# Designing a minibinder against a Pseudomonas type III secretion protein

Our target is a type III secretion protein from Pseudomonas.

Target sequence: MPDTDSLTLRRLLSLKQRREQSLRAALSALARQESQLQDSIARSLQQRRQLWRQWRECCEVSQVLDHRALRDLKIELAQYHQQDHAMSERLEALHAEQQRIHGEQAQGQVQLRKLLVEQEKLNWLLE

Starting binder sequence: MSEPERFAVFHATPGLIIDELSRIPERLKRLTREAGLDGPGQEPPSQRIDLPEIYRRAFRAALAQ

Folding the sequences together gives this model.
Amino acid sequence: MPDTDSLTLRRLLSLKQRREQSLRAALSALARQESQLQDSIARSLQQRRQLWRQWRECCEVSQVLDHRALRDLKIELAQYHQQDHAMSERLEALHAEQQRIHGEQAQGQVQLRKLLVEQEKLNWLLE
Amino acid sequence: MSEPERFAVFHATPGLIIDELSRIPERLKRLTREAGLDGPGQEPPSQRIDLPEIYRRAFRAALAQ
């Protein structure tokens, strides 16, 4: 085989090996981001359950309430409701980011598989 | 019940309770007027409120949605 053809194929293989290293690093970074996101989701869900326990406790006992006490109870429940709405919006944002990261991971894995097949073909040609 | 269904039900429950509690003063004013017991300087009577029952009704209503 011509030495020029072998040198060209070795240079191409080296470029693909460097691309593989870069792609694996990117996939590792995405895995760390996804792990951090799972932790944030878990903490938010725990906080939301604690909020719901608090407002259920607010309603555990029948009471004799005058007009002022009834108003104060409604204000307290409205605060719990507003906090839950904010947590719901936060969780929606976190889940949307999770879907974006999963999409990037899937695309990276496809690219990695293609790159590995290309390297395998180059190795075969260089044998 | 799935986690998303549970969150949706619990999110709706405080609003339903607030709505029920908001109707109590108006119902009491109407009943007092119909009985002829309203007058200047009168405070609305205190009301025994079965908060656990209101909570349970709100929770069931949210489940039916």

However plausible they seem, the structures and binding effects here are computed predictions, not measurements.

## Trial 1: H11Y and I24L

We begin with H11Y and I24L, and the pair ranks lower. In the binder's first helix, H11 grazes target W52, and I24 rests on target L70. The variant cannot be placed reliably, so we have no new contacts to read. We keep the start as the best design so far, until something outranks it.

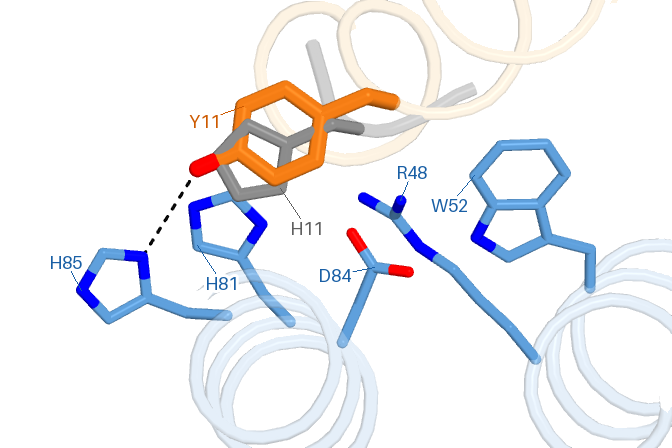
H11Y near target W52, H81 and D84, with the old side chain gray, the new one orange and target residues blue. The close-ups each come from a single predicted structure, whose polar contacts are dashed; the text follows the consensus of the predictions, so the two can differ.

## Trial 2: S46N and L51I

Together, S46N and L51I are expected to hurt. The binder's loop residue S46 only skims the target, while its L51, in the second helix, lies against target C59 and L73. Isoleucine branches nearer the backbone and may fit less well, but the variant's placement is uncertain.

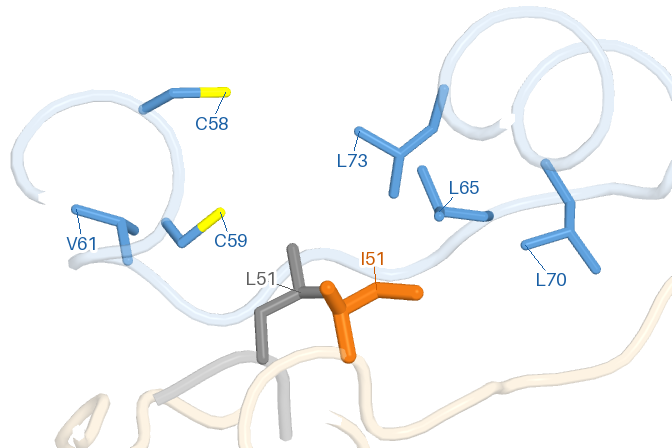
L51I beside target C59 and L73.

## Trial 3: F10Q

F10Q makes the design less likely to bind, by the model. Binder F10, in the first helix, has no steady target partner, and the variant has no dependable pose. The contacts don't explain this one.

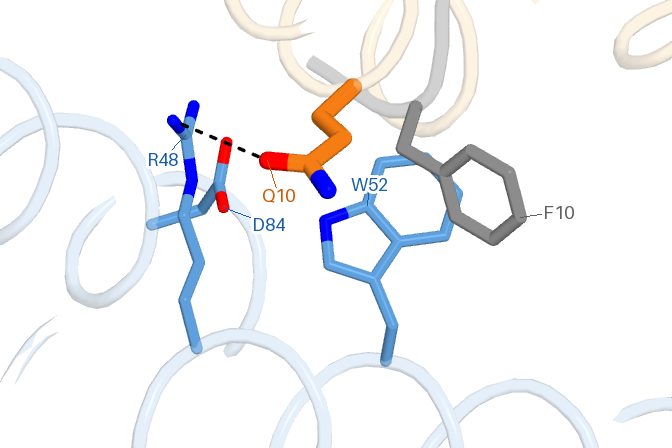
F10Q with target R48, W52 and D84.

## Trial 4: H11M, R48K and Y55N

Now take H11M, R48K and Y55N: the result is inferior by the score. Originally, binder H11 brushes target W52, binder R48 meets target V64, and binder Y55 covers target R56 and C59. Losing that aromatic cover might matter, but with no trustworthy new structure, any of the substitutions could be responsible.

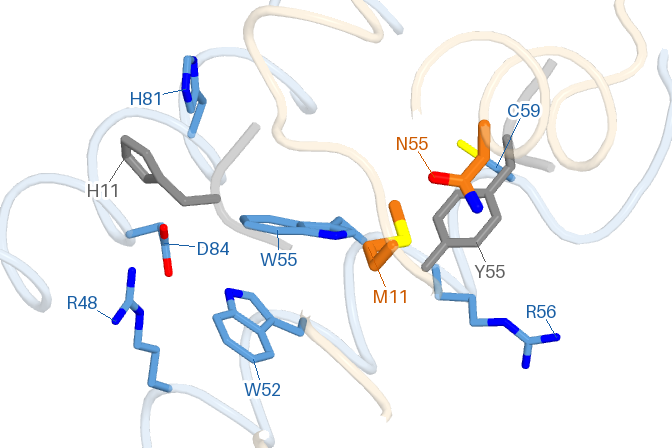
H11M and Y55N, overlaid on the earlier pose, near target W52, R56 and C59.

## Trial 5: R6Y and I49R

With R6Y and I49R, the design ranks far lower. Binder R6 has no regular contact, but I49, on the binder's strand, pairs its backbone with target Q63 and leans on target L65. No clear pose emerges, though a charged arginine plausibly suits that nonpolar neighbor poorly.

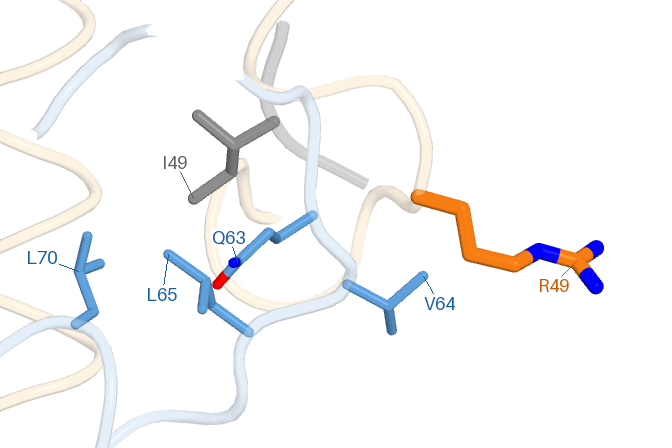
I49R, overlaid on the earlier pose, beside target Q63, V64 and L65.

## Trial 6: I17Q, L51A and Y55I

I17Q, L51A and Y55I are expected to hurt badly. All three original side chains gather around target C59, with binder I17 also reaching target L77. The variant's position is unresolved. Making one side chain polar and shrinking the others probably erodes a shared hydrophobic patch.

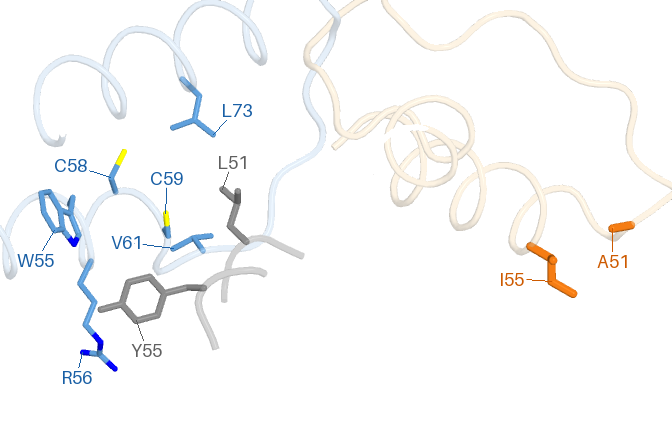
L51A and Y55I, overlaid on the earlier pose, near target R56, C59 and L73.

## Trial 7: R6Q, F10Q and S46T

The combination of R6Q, F10Q and S46T ranks lower. Of these binder positions, only S46 touches the target, lightly, along V64 to D66, and the new complex is uncertain. Recall that F10Q loses on its own, so it may be enough here.

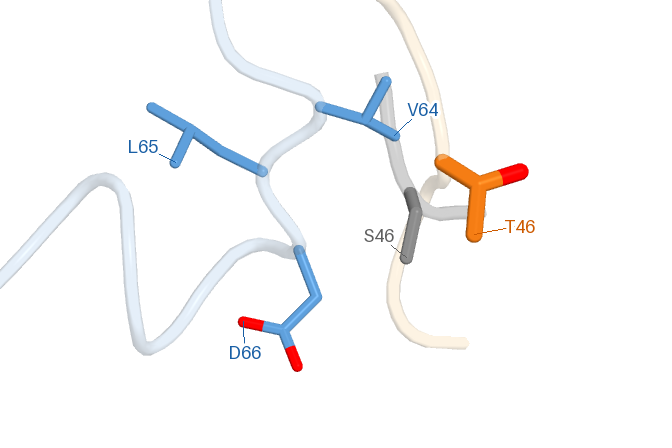
S46T beside target V64, L65 and D66.

## Trial 8: L21E and I24V

By the model, L21E with I24V is far less likely to bind. Binder L21 nestles among target L70, L73 and K74, and binder I24 shares L70. We get no reliable pose, but burying a carboxylate between leucines could cost more than the nearby lysine repays.

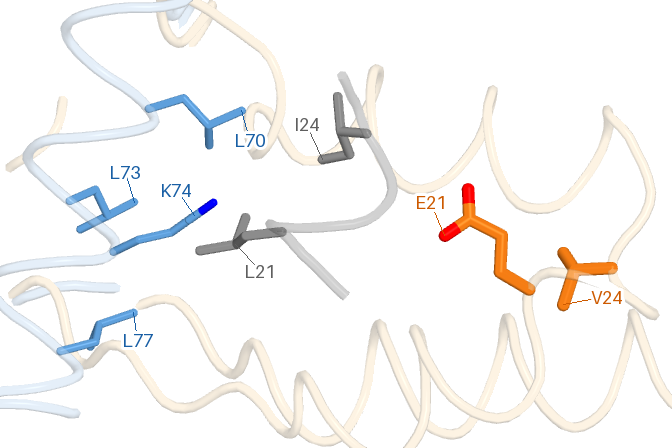
L21E and I24V, overlaid on the earlier pose, facing target L70, L73 and K74.

## Trial 9: P52M

P52M is inferior by the score. Binder P52 sits early in the second helix, against target E60 and V61. Proline's rigid ring may set that corner better than flexible methionine, although we lack a firm structure to check.

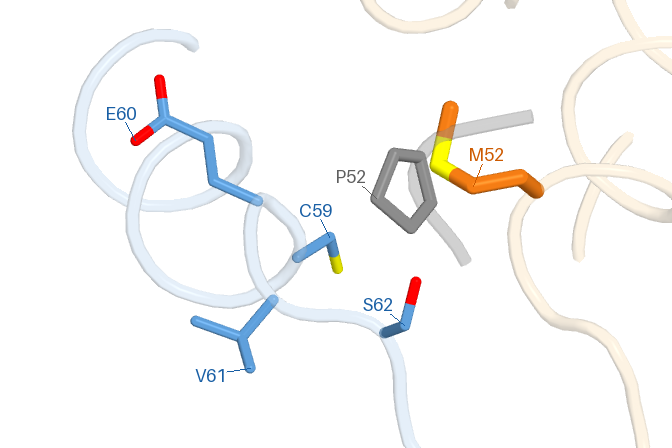
P52M next to target E60 and V61.

## Trial 10: S22W

Next comes S22W, which is expected to hurt. Binder S22 hydrogen-bonds to target K74. The variant has no settled placement, but tryptophan lacks serine's hydroxyl and adds considerable bulk, either of which might explain the drop.

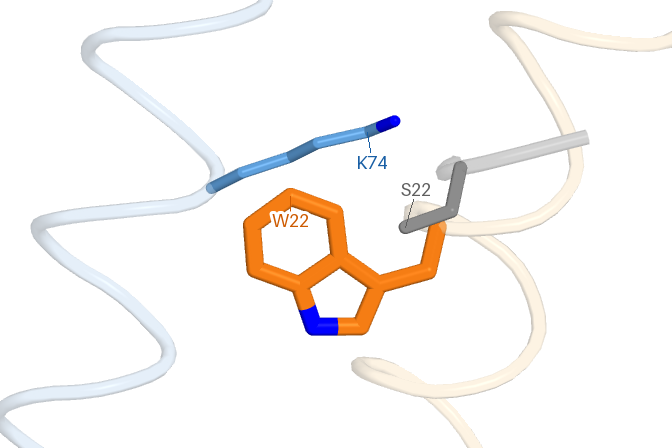
S22W beside target K74.

## Trial 11: F10Q and P25E

Pair F10Q with P25E, and the design ranks far higher. Binder P25 only brushes target L70, whereas E25 lies against target L70 and R71 and forms a salt bridge with K74. Binder Q10 now meets target W52, and binder L28 reaches target D66 and H67.

Since F10Q alone ranks lower, P25E makes the difference. Glutamate complements this basic patch, and removing proline probably steadies the first helix too. We carry both substitutions forward.

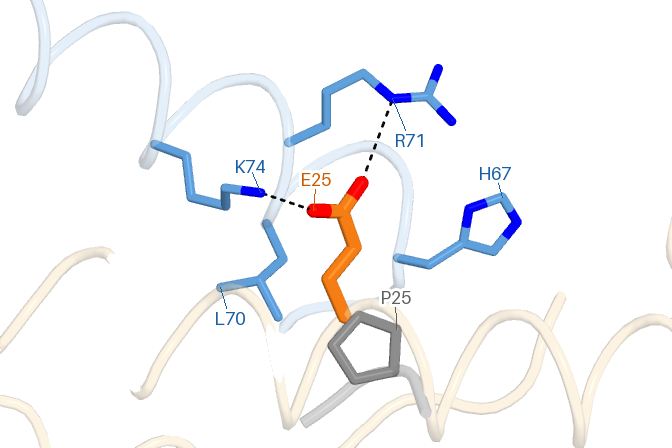
P25E among target H67, L70, R71 and K74.

## Trial 12: P14W

P14W is superior by the score. Binder P14, in the first helix, touches target W55 and H81. Tryptophan keeps both and adds the target's L51, W52, Y80 and D84. Binder H11 also gains a hydrogen bond to target H81, though binder Y55 leaves target R56 and C59. Fuller packing and a more regular helix could both contribute. This becomes the best design so far.

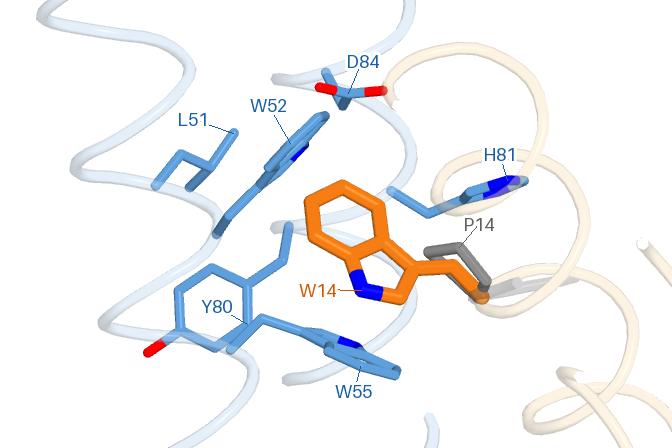
P14W among target W52, W55, Y80 and H81.

## Trial 13: L28N and K29Q

L28N and K29Q leave the ranking about the same. Binder position 28 lets go of target D66 and H67, and position 29 now only skims H67. Binder E25 and P44 pick up that histidine, perhaps compensating. We keep neither substitution.

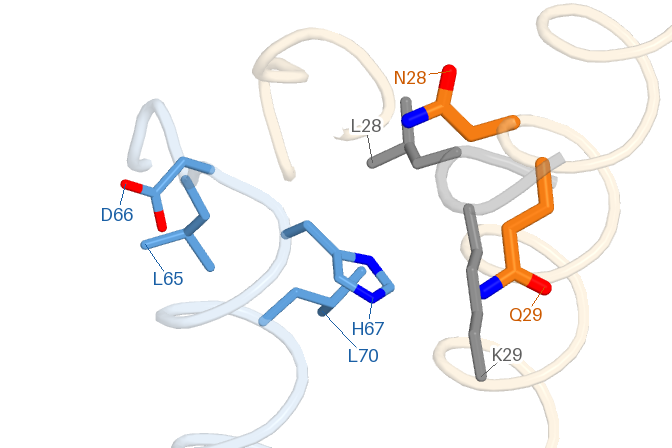
L28N and K29Q near target D66 and H67.

## Trial 14: H11E

H11E makes binding less likely, by the model. Binder H11 hydrogen-bonds to target H81 and D84 and rests against H85. Glutamate retains a bond to H81 but brings negative charge close to D84. We seem to trade a hydrogen bond for repulsion, so histidine stays.

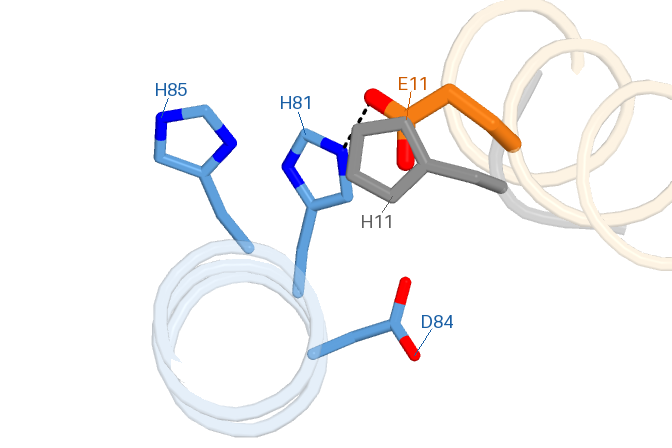
H11E facing target H81, D84 and H85.

## Trial 15: F7K and T32I

A design with F7K and T32I ranks lower. Binder F7 lies along target R48, whereas lysine forms a salt bridge with target E92, and binder E3 loses its bridge to target R49. Binder position 32 touches target H67 either way. That casts suspicion on F7K without isolating it, and we drop both.

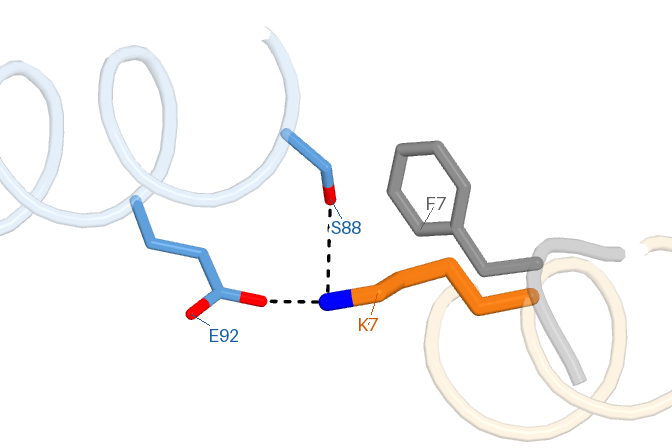
F7K near target S88 and E92, with the old binder overlaid on the new pose.

## Trial 16: R48A

R48A is expected to make little difference. On the binder's strand, R48 leans on target S62, while alanine just grazes target Q63 and V64. The neighboring backbone hydrogen bonds survive, which may be why this side chain matters little. We stay with arginine.

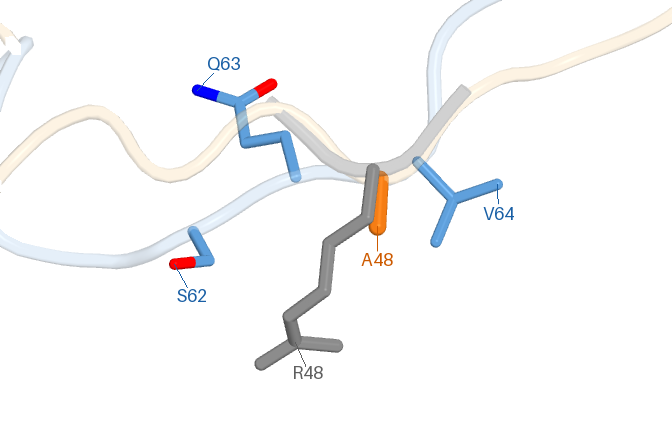
R48A alongside target S62, Q63 and V64.

## Trial 17: W14L, P45V and S46A

Taken together, W14L, P45V and S46A are expected to help. Binder L14 keeps target W55, Y80 and H81 and gains L77, giving up the target's L51, W52 and D84. In the binder's loop, position 45 remains a glancing contact, and A46 keeps target D66 but loses L65.

Notice that a smaller footprint can accompany a better result. Leucine may fit more neatly, though the loop substitutions could also deserve credit. All three enter the best design so far.

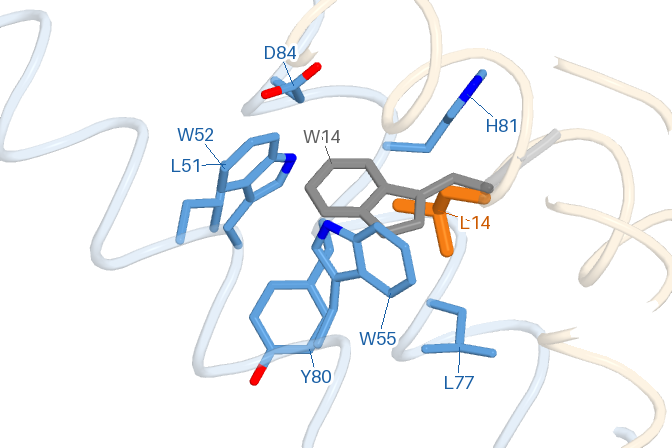
W14L among target W55, L77, Y80 and H81.

## Trial 18: F7R, L14E and L51M

The variant with F7R, L14E and L51M is inferior by the score. Binder R7 gives up phenylalanine's packing and puts positive charge near target R48. Binder E14 hydrogen-bonds to target H81 but loses L77 and Y80 and approaches negative D84. Binder M51 still meets target C59 and L73. Like-charge repulsion is a reasonable suspect at both 7 and 14, and we keep none of these.

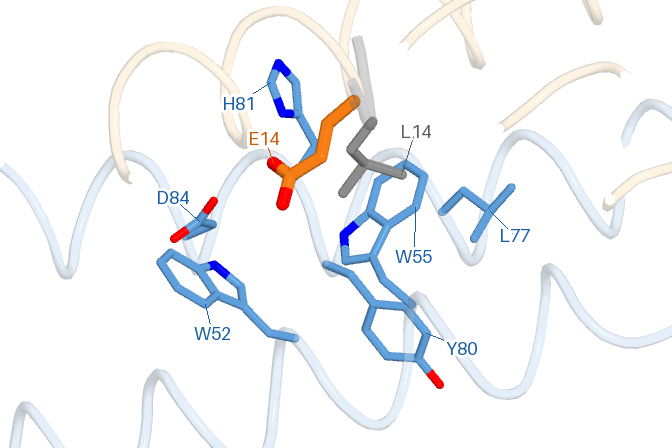
L14E near target W55, H81 and D84.

## Trial 19: R6Q

With R6Q, the design ranks about the same. Binder R6 has no lasting contact, and glutamine merely brushes target W52, which suggests a peripheral position. We leave it as arginine.

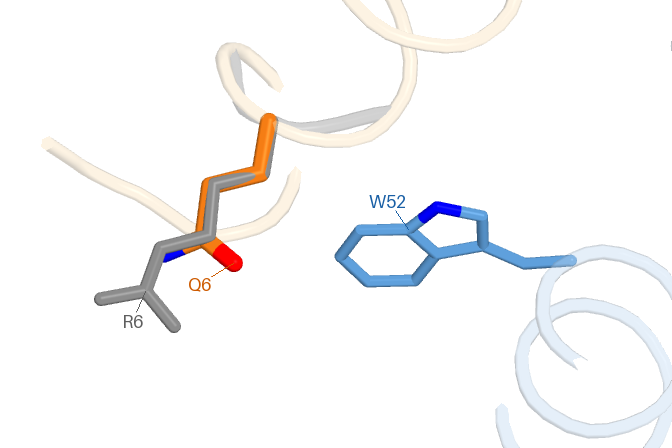
R6Q near target W52.

## What this target wants from a binder

The best design overall comes from trial 17. It carries F10Q, P14L, P25E, P45V and S46A, and is far more likely to bind than the start, by the model.

Final binder sequence: MSEPERFAVQHATLGLIIDELSRIEERLKRLTREAGLDGPGQEPVAQRIDLPEIYRRAFRAALAQ

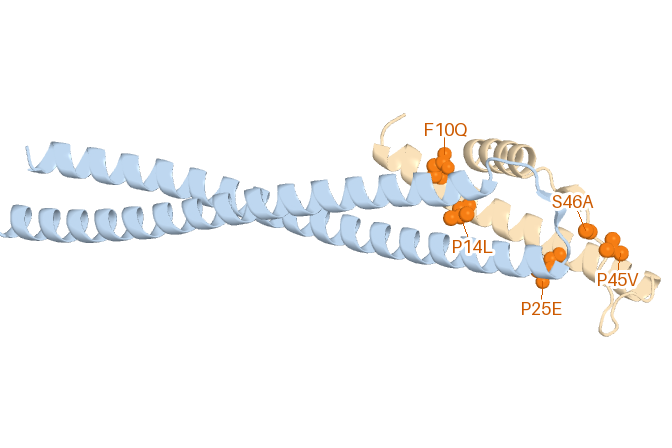
The final complex, with the target pale blue, the binder pale orange and side chains that differ from the start as orange spheres.

So what do the predictions favor? First, a binder helix with a hydrophobic face: F7 against target L45 and R48, leucine or tryptophan at 14 against target W55 and Y80, and I17, I18, L21 and I24 across target C59, L70, L73 and L77. Second, matched polar partners along that helix: histidine at 11 for target H81 and D84, and serine at 22 and glutamate at 25 for target K74. Third, a strand whose Q47 and I49 pair with the backbone of target L65 and Q63, with nonpolar side chains at binder positions 49 and 51 and proline at 52.

Binder positions 6, 28, 29 and 48 appear tolerant of the substitutions tried. The predictions disfavor proline at 14 or 25, tryptophan at 22 and an acid facing target D84. With less certainty, because those substitutions come in groups, they also argue against charge at binder positions 7, 14, 21 and 49.